# Nanobody mutations at a mixed charged and nonpolar site on uL22

This site on the bacterial large ribosomal subunit protein uL22 sets nonpolar side chains right beside acidic and basic ones. A binder has to cover the nonpolar surface without leaving nearby charges buried and unpaired. All structures and outcomes described here are computational predictions, judged at the binding interface, and none is a measurement.

Target sequence: MEVQAITRYARMSPKKMREVARTIQGRKAPEAVDLLGIIPRKSARLIAKTLKSAIANAENNANLSADSLVVKTAVIENGPVLKRFKAAAKGSAAPRRKKMSHIRIVLADGNN

Starting nanobody (VHH): QVQLVETGGGLVQAGGSLRLSCATSGFISSYNIMGWYRQAPGKERELVASIFSDGMKIYADSVKGRFTISRDNAKNTISLEMNSLKPDDTAVYYCNIILRGRYGRNNWGQGTQVTVSS

Folding the sequences together gives this model.
Amino acid sequence: MEVQAITRYARMSPKKMREVARTIQGRKAPEAVDLLGIIPRKSARLIAKTLKSAIANAENNANLSADSLVVKTAVIENGPVLKRFKAAAKGSAAPRRKKMSHIRIVLADGNN
Amino acid sequence: QVQLVETGGGLVQAGGSLRLSCATSGFISSYNIMGWYRQAPGKERELVASIFSDGMKIYADSVKGRFTISRDNAKNTISLEMNSLKPDDTAVYYCNIILRGRYGRNNWGQGTQVTVSS
């Protein structure tokens, strides 16, 4: 039995998000929450929010205990790249890129 | 209750090395997260290095390439090898563990002073 949560349009590049997401792959869900809590990165806070949502979905909608849940999938998908221009010195515009990500967390019941 | 005892602190000249050790009363296999934090005067406690139950390691940017965290399952110890020490590394260093299980609790040692003189 699998339960998921998705956060779309997270304001963090896929590369930074993947560096953190791979640390929780295959872990028990409560232990992954603790792990994300010690990583001093905004990406860890964003992934933790999605992970906690997936746990709540499993508890509320599938009547699963958080203690039985394993992170089966922690995948970061490329979102849109926002092109922005900011005035540079002497009036020229400098291009800026803001990469976004989608976060997909899939939890599975690992105790059955 | 897990007891943590840090050793290996002291005074060292800049460029020198120290090895910190943390003896634990529990088994390494029961720990989710093991790590070292430090606190300098007037600053908040900050993460220095962590090692996870699967052996993955995380380092603060300020110590990457200079410090190495390790564990010894047979001795139930967690170590921090510190090379190329700088005066900015001066702090009290704390061993920390988080047990396995639902939302494991932090366990802290008493700390050991590291002082790096120029």

Residues are numbered sequentially along each chain, not by an antibody scheme. The target presents a helical stretch containing P30, E31, V33, D34, L35 and I38. Around it lie T23 and D67, also helical, and the loop residues R27, I39, P40 and R41.

In the starting model, the binder's CDR1 meets the helix through N32 and I33. CDR2 covers target L35, I38 and I39 and reaches R27, while CDR3 lies along target P30, E31, V33 and D34. Each mutant is compared with the reference, meaning the best design up to that point, and every mutation is in the binder.

## 1. R102G

Predicted affinity increases with R102G. The CDR3 arginine lies against target P30 and D67 and forms a salt bridge with target E59, whereas glycine makes no lasting contact. Binder Y103 gains a hydrogen bond to D67, and the backbone of binder G101 loses one to E31. Removing a long side chain may let the loop settle in a way that is worth more than the salt bridge. The mutant becomes the reference.

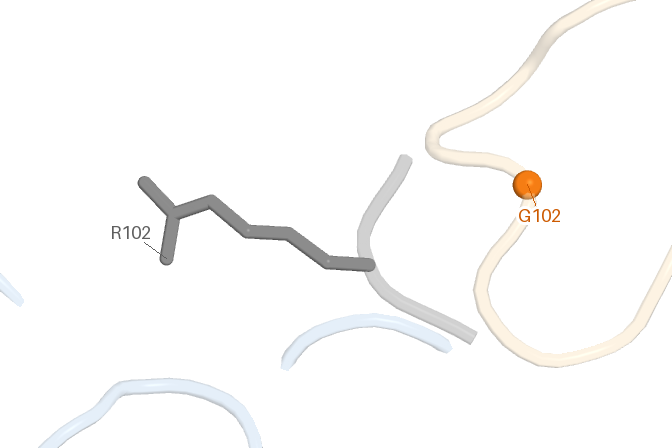
Close-up of R102G with the old binder laid onto the new pose, in the scheme of gray for the old side chain, orange for the new and blue for target residues, none of which is near enough to draw here. These views use one predicted model apiece and draw its polar contacts as dashes; the text goes by what most predictions agree on, which may be fewer bonds.

## 2. G104R

G104R underperforms in silico by a wide margin. In the reference, this CDR3 glycine hydrogen-bonds through its backbone to target D34. An arginine could in principle keep that bond and would bring positive charge near the acid, but the mutant yields no reliable binding pose. The contacts do not explain the result, and G104 stays in the reference.

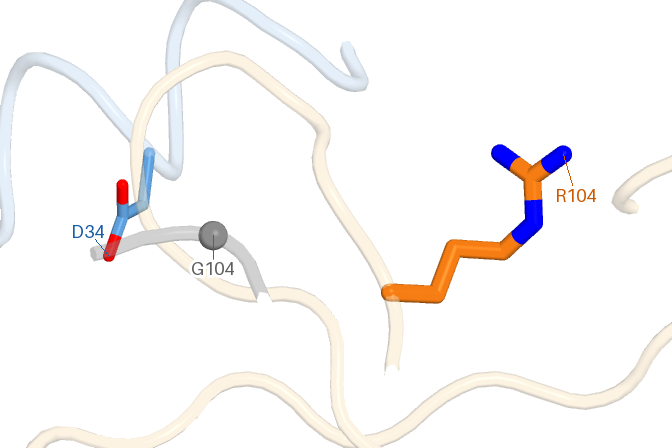
G104R overlaid on the earlier design's pose, with target D34.

## 3. N32D

With N32D, the modelled interface deteriorates sharply. N32, in CDR1, rests against target E31 and hydrogen-bonds to its backbone, while the aspartate mutant cannot be placed with confidence. Aspartate has nearly the same shape but lacks the amide donor and carries a negative charge. Repulsion from target E31 and D34 is a likely cause, and N32 is retained.

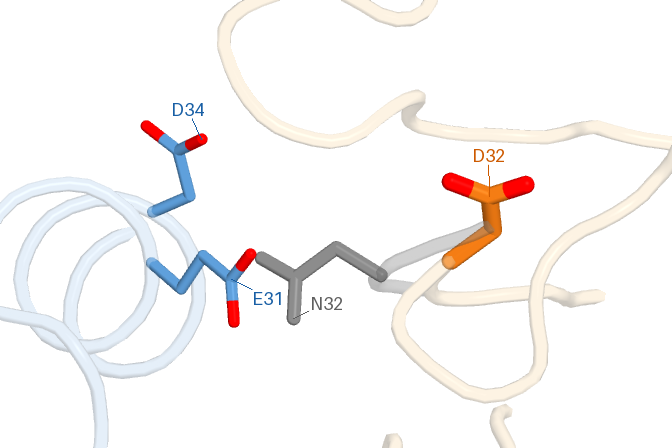
N32D overlaid on the earlier design's pose, with target E31 and D34.

## 4. S50Y

Predicted affinity decreases steeply for S50Y. The small CDR2 serine only grazes target I38, and with tyrosine in its place the binding pose becomes uncertain. An aromatic ring might seem a good partner for isoleucine, but there is probably too little room for it. The reference is unchanged.

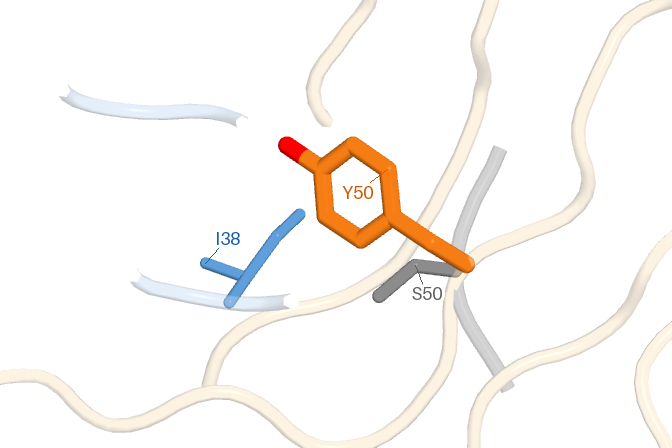
S50Y shown with target I38.

## 5. Y103K

The Y103K mutant underperforms in silico. The CDR3 tyrosine hydrogen-bonds to target D67, and lysine finds no consistent partner despite its complementary charge. The backbone bond to target D34 shifts from binder G104 to G101 and G102, and framework L47 comes to rest on target P40. These new contacts do not compensate, which suggests that the rigid ring positions the loop better than a flexible lysine does. Y103 is kept.

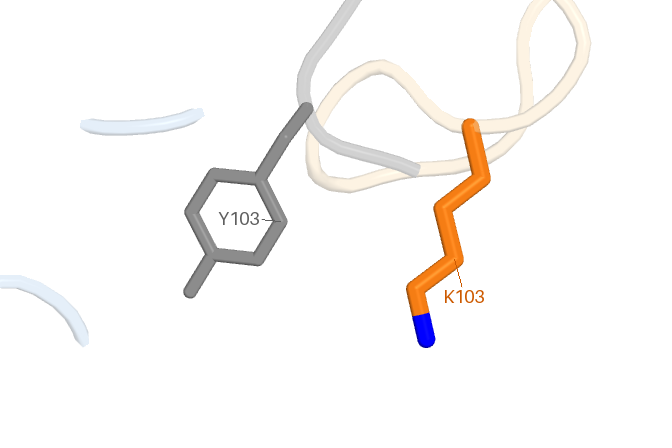
Y103K with the old binder laid onto the new pose and no target residue near enough to draw.

## 6. I98H

I98H causes a large decrease in predicted affinity. In the reference, this CDR3 isoleucine makes only marginal contact with target D34 and I38, yet the histidine mutant has no dependable pose. A flat, polar ring may fit poorly where a branched hydrocarbon sits, or it may disturb the base of the loop. The mutation is not carried forward.

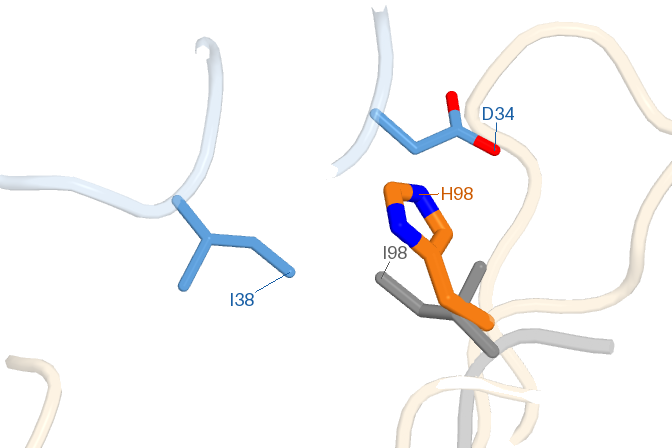
I98H shown with target D34 and I38.

## 7. G101I

The modelled interface deteriorates severely with G101I. G101 of CDR3 just brushes target E31, and the isoleucine mutant lacks a well-defined binding mode. Glycine can adopt backbone angles that are unfavorable for other residues, so adding a side chain may distort the loop. The reference keeps G101.

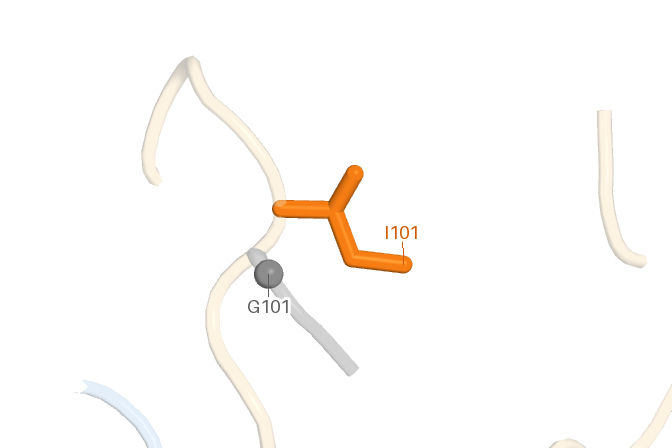
G101I overlaid on the earlier design's pose, with no target residue within drawing range.

## 8. G101A

G101A also falls far short of the reference in silico. It adds only a methyl group to the glycine beside target E31, but again no trustworthy pose emerges. Since both a small and a large side chain do badly, the position probably needs glycine's backbone freedom or its lack of bulk. G101 remains.

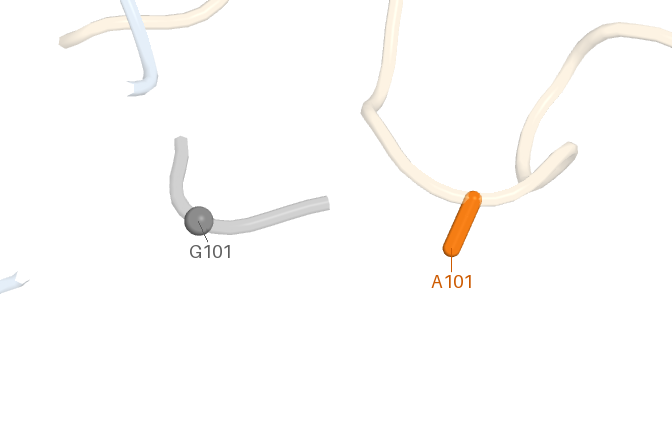
G101A overlaid on the earlier design's pose, with no target residue close enough to show.

## 9. G102F

For G102F, predicted affinity decreases greatly. The glycine has no persistent contact with the target, and the phenylalanine mutant cannot be docked convincingly. Glycine has now done better than both arginine and phenylalanine here, which suggests that this part of CDR3 benefits from being compact and flexible. G102 stays in place.

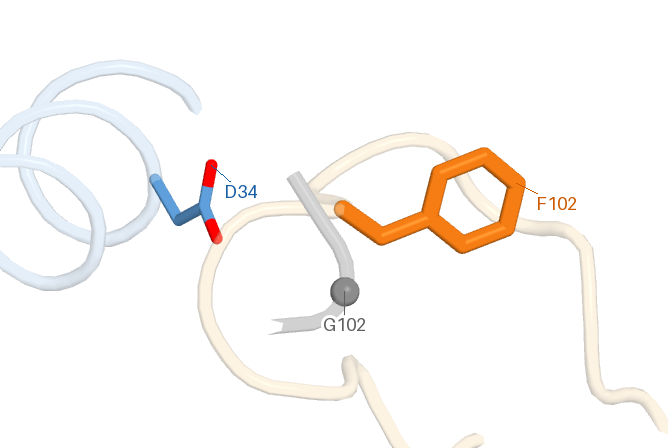
G102F overlaid on the earlier design's pose, with target D34.

## 10. D54T

D54T strongly underperforms in silico. D54, in CDR2, forms a salt bridge with target R27, and the threonine mutant has no secure placement on the target. A hydroxyl can accept a hydrogen bond but cannot balance the arginine's charge, so the ion pair appears to be an important anchor. D54 is retained.

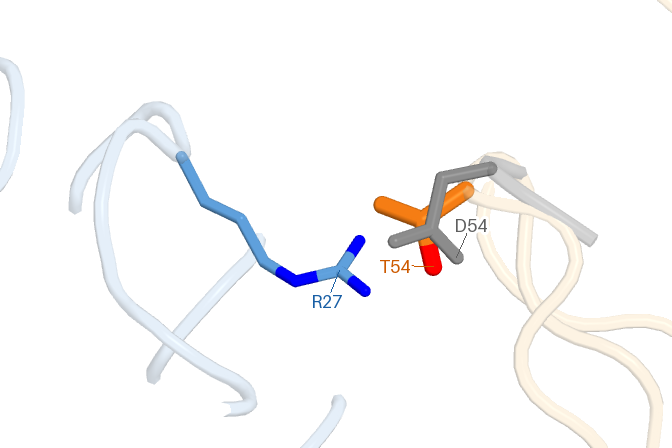
D54T overlaid on the earlier design's pose, with target R27.

## 11. F52I

The modelled interface improves with F52I. The CDR2 phenylalanine lies across target L35 and I38. Isoleucine keeps only the L35 contact, and binder M56 now reaches L35 as well. The smaller side chain is still nonpolar and may allow CDR2 to close more snugly around the leucine. This design, R102G/F52I, becomes the reference.

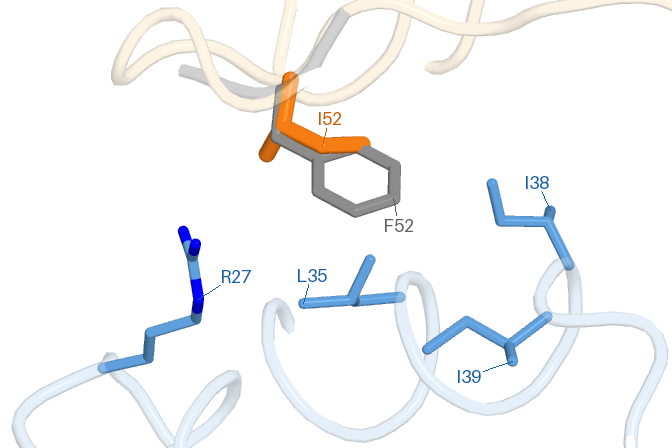
F52I shown with target R27, L35, I38 and I39.

## 12. I52H

I52H brings a steep decrease in predicted affinity. Isoleucine sits against target L35, whereas histidine leaves the pose unresolved. Both phenylalanine and isoleucine support a defined complex, so the likely problem is the burial of polar ring nitrogens against a hydrocarbon surface. The reference keeps I52.

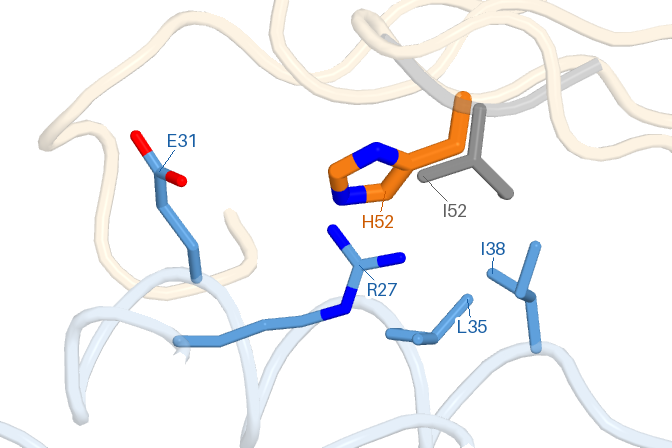
I52H shown with target R27, E31, L35 and I38.

## 13. S50T

With S50T, the modelled interface deteriorates markedly. Threonine turns the serine's glancing contact with target I38 into a full one. Binder S53 also gains a hydrogen bond to target R27 and binder I58 meets target I39, while M56 loses its contact with L35. These mostly favorable changes do not account for so large a decline. Together with S50Y, the result suggests little tolerance for added bulk, and S50 is kept.

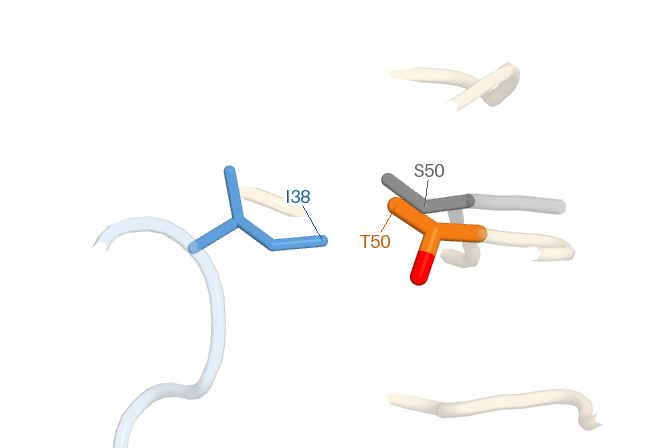
S50T shown with target I38.

## 14. I33L

Predicted affinity decreases with I33L. In the reference, the CDR1 isoleucine contacts target D34 and I38, and leucine extends this to L35. Binder N32 gains a hydrogen bond to the backbone of target E31, but binder M56 no longer touches L35. The contacts offer no clear explanation, although the two isomers branch differently and isoleucine may fit the helix better. I33 remains in the reference.

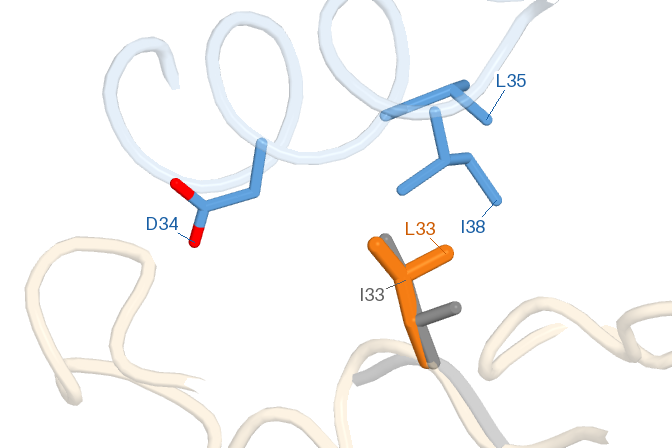
I33L shown with target D34, L35 and I38.

## 15. G104R

On the current reference, G104R outperforms in silico by a wide margin. Arginine preserves the glycine's backbone hydrogen bond to target D34. Elsewhere, binder I33 gains contact with target L35, I98 settles against D34, and the G101 backbone bonds to E31 again. The arginine forms no salt bridge, so it may act by steadying CDR3 or through general attraction to the acidic helix.

The same mutation does very badly in mutant 2, which differs from this one only in having phenylalanine at position 52. Its predicted effect therefore depends on a residue in another loop, for reasons the contacts do not reveal. The mutant becomes the reference.

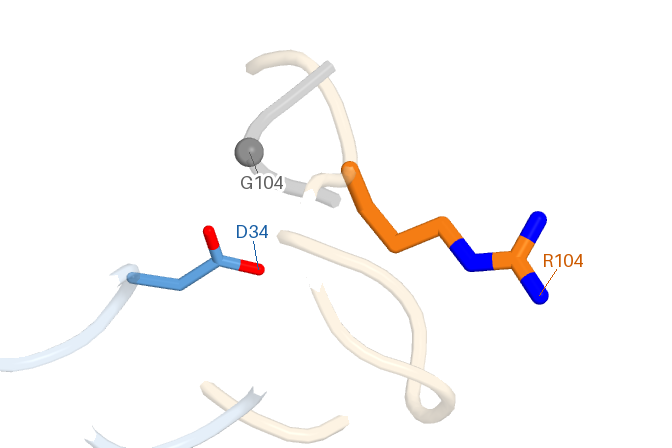
G104R shown with target D34.

## 16. D54Y

D54Y leads to a large decrease in predicted affinity. It removes the carboxylate that pairs with target R27, and no credible pose is found. Tyrosine can stack against arginine, but that possibility does not rescue this mutant. With both a small and a large neutral replacement doing poorly, negative charge seems to be the feature that matters. D54 is retained.

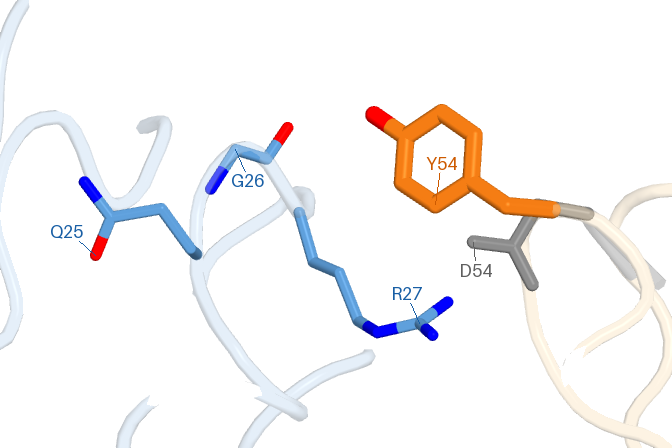
D54Y overlaid on the earlier design's pose, with target Q25, G26 and R27.

## Final design

The best design is F52I/R102G/G104R. It far outperforms the starting nanobody in silico, and its interface is predicted with confidence.

Final sequence: QVQLVETGGGLVQAGGSLRLSCATSGFISSYNIMGWYRQAPGKERELVASIISDGMKIYADSVKGRFTISRDNAKNTISLEMNSLKPDDTAVYYCNIILRGGYRRNNWGQGTQVTVSS

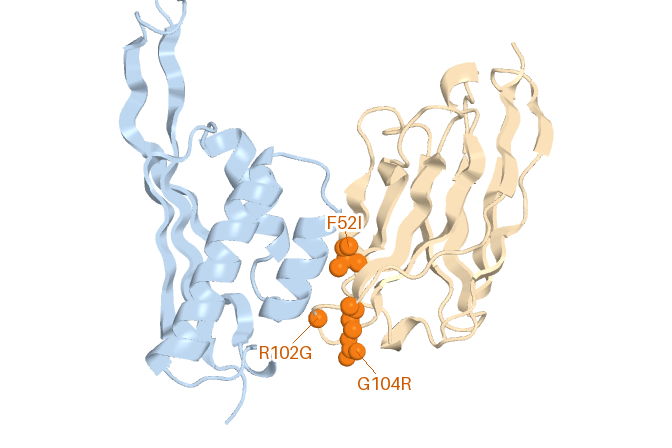
The whole final complex, with the target in pale blue, the binder in pale orange and the side chains that differ from the start as orange spheres.

## What the predictions favor at this site

On the target's nonpolar patch, the predictions favor moderately sized aliphatic side chains. Binder I33 covers target D34, L35 and I38, I52 meets L35, and I98 lies against D34, while serine suits position 50 beside target I38. At the margins, binder M56, I58 and L47 contact target T23, I39 and P40 respectively, though none is tested by mutation.

The polar contacts call for specific partners. Target R27 is best served by an acid at binder position 54. Target E31 is held by the neutral amide of N32, a salt bridge from R100 and the backbone of G101. Framework D61 pairs with target R41, and the like charge of binder K64 nearby is an untested liability.

In CDR3, the models favor glycine at 101 and 102 and tyrosine at 103, which finally rests on target P30 and V33. The backbones of binder Y103 and R104 both bond to target D34. Arginine at 104 is favored with I52 but not with F52.

The changes to avoid are an acid at binder position 32, histidine at 52 or 98, neutral residues at 54, leucine at 33, lysine at 103, and extra bulk at 50, 101 or 102. Added contacts alone do not ensure a better modelled interface, and a mutation's predicted effect can reverse when the rest of the binder changes.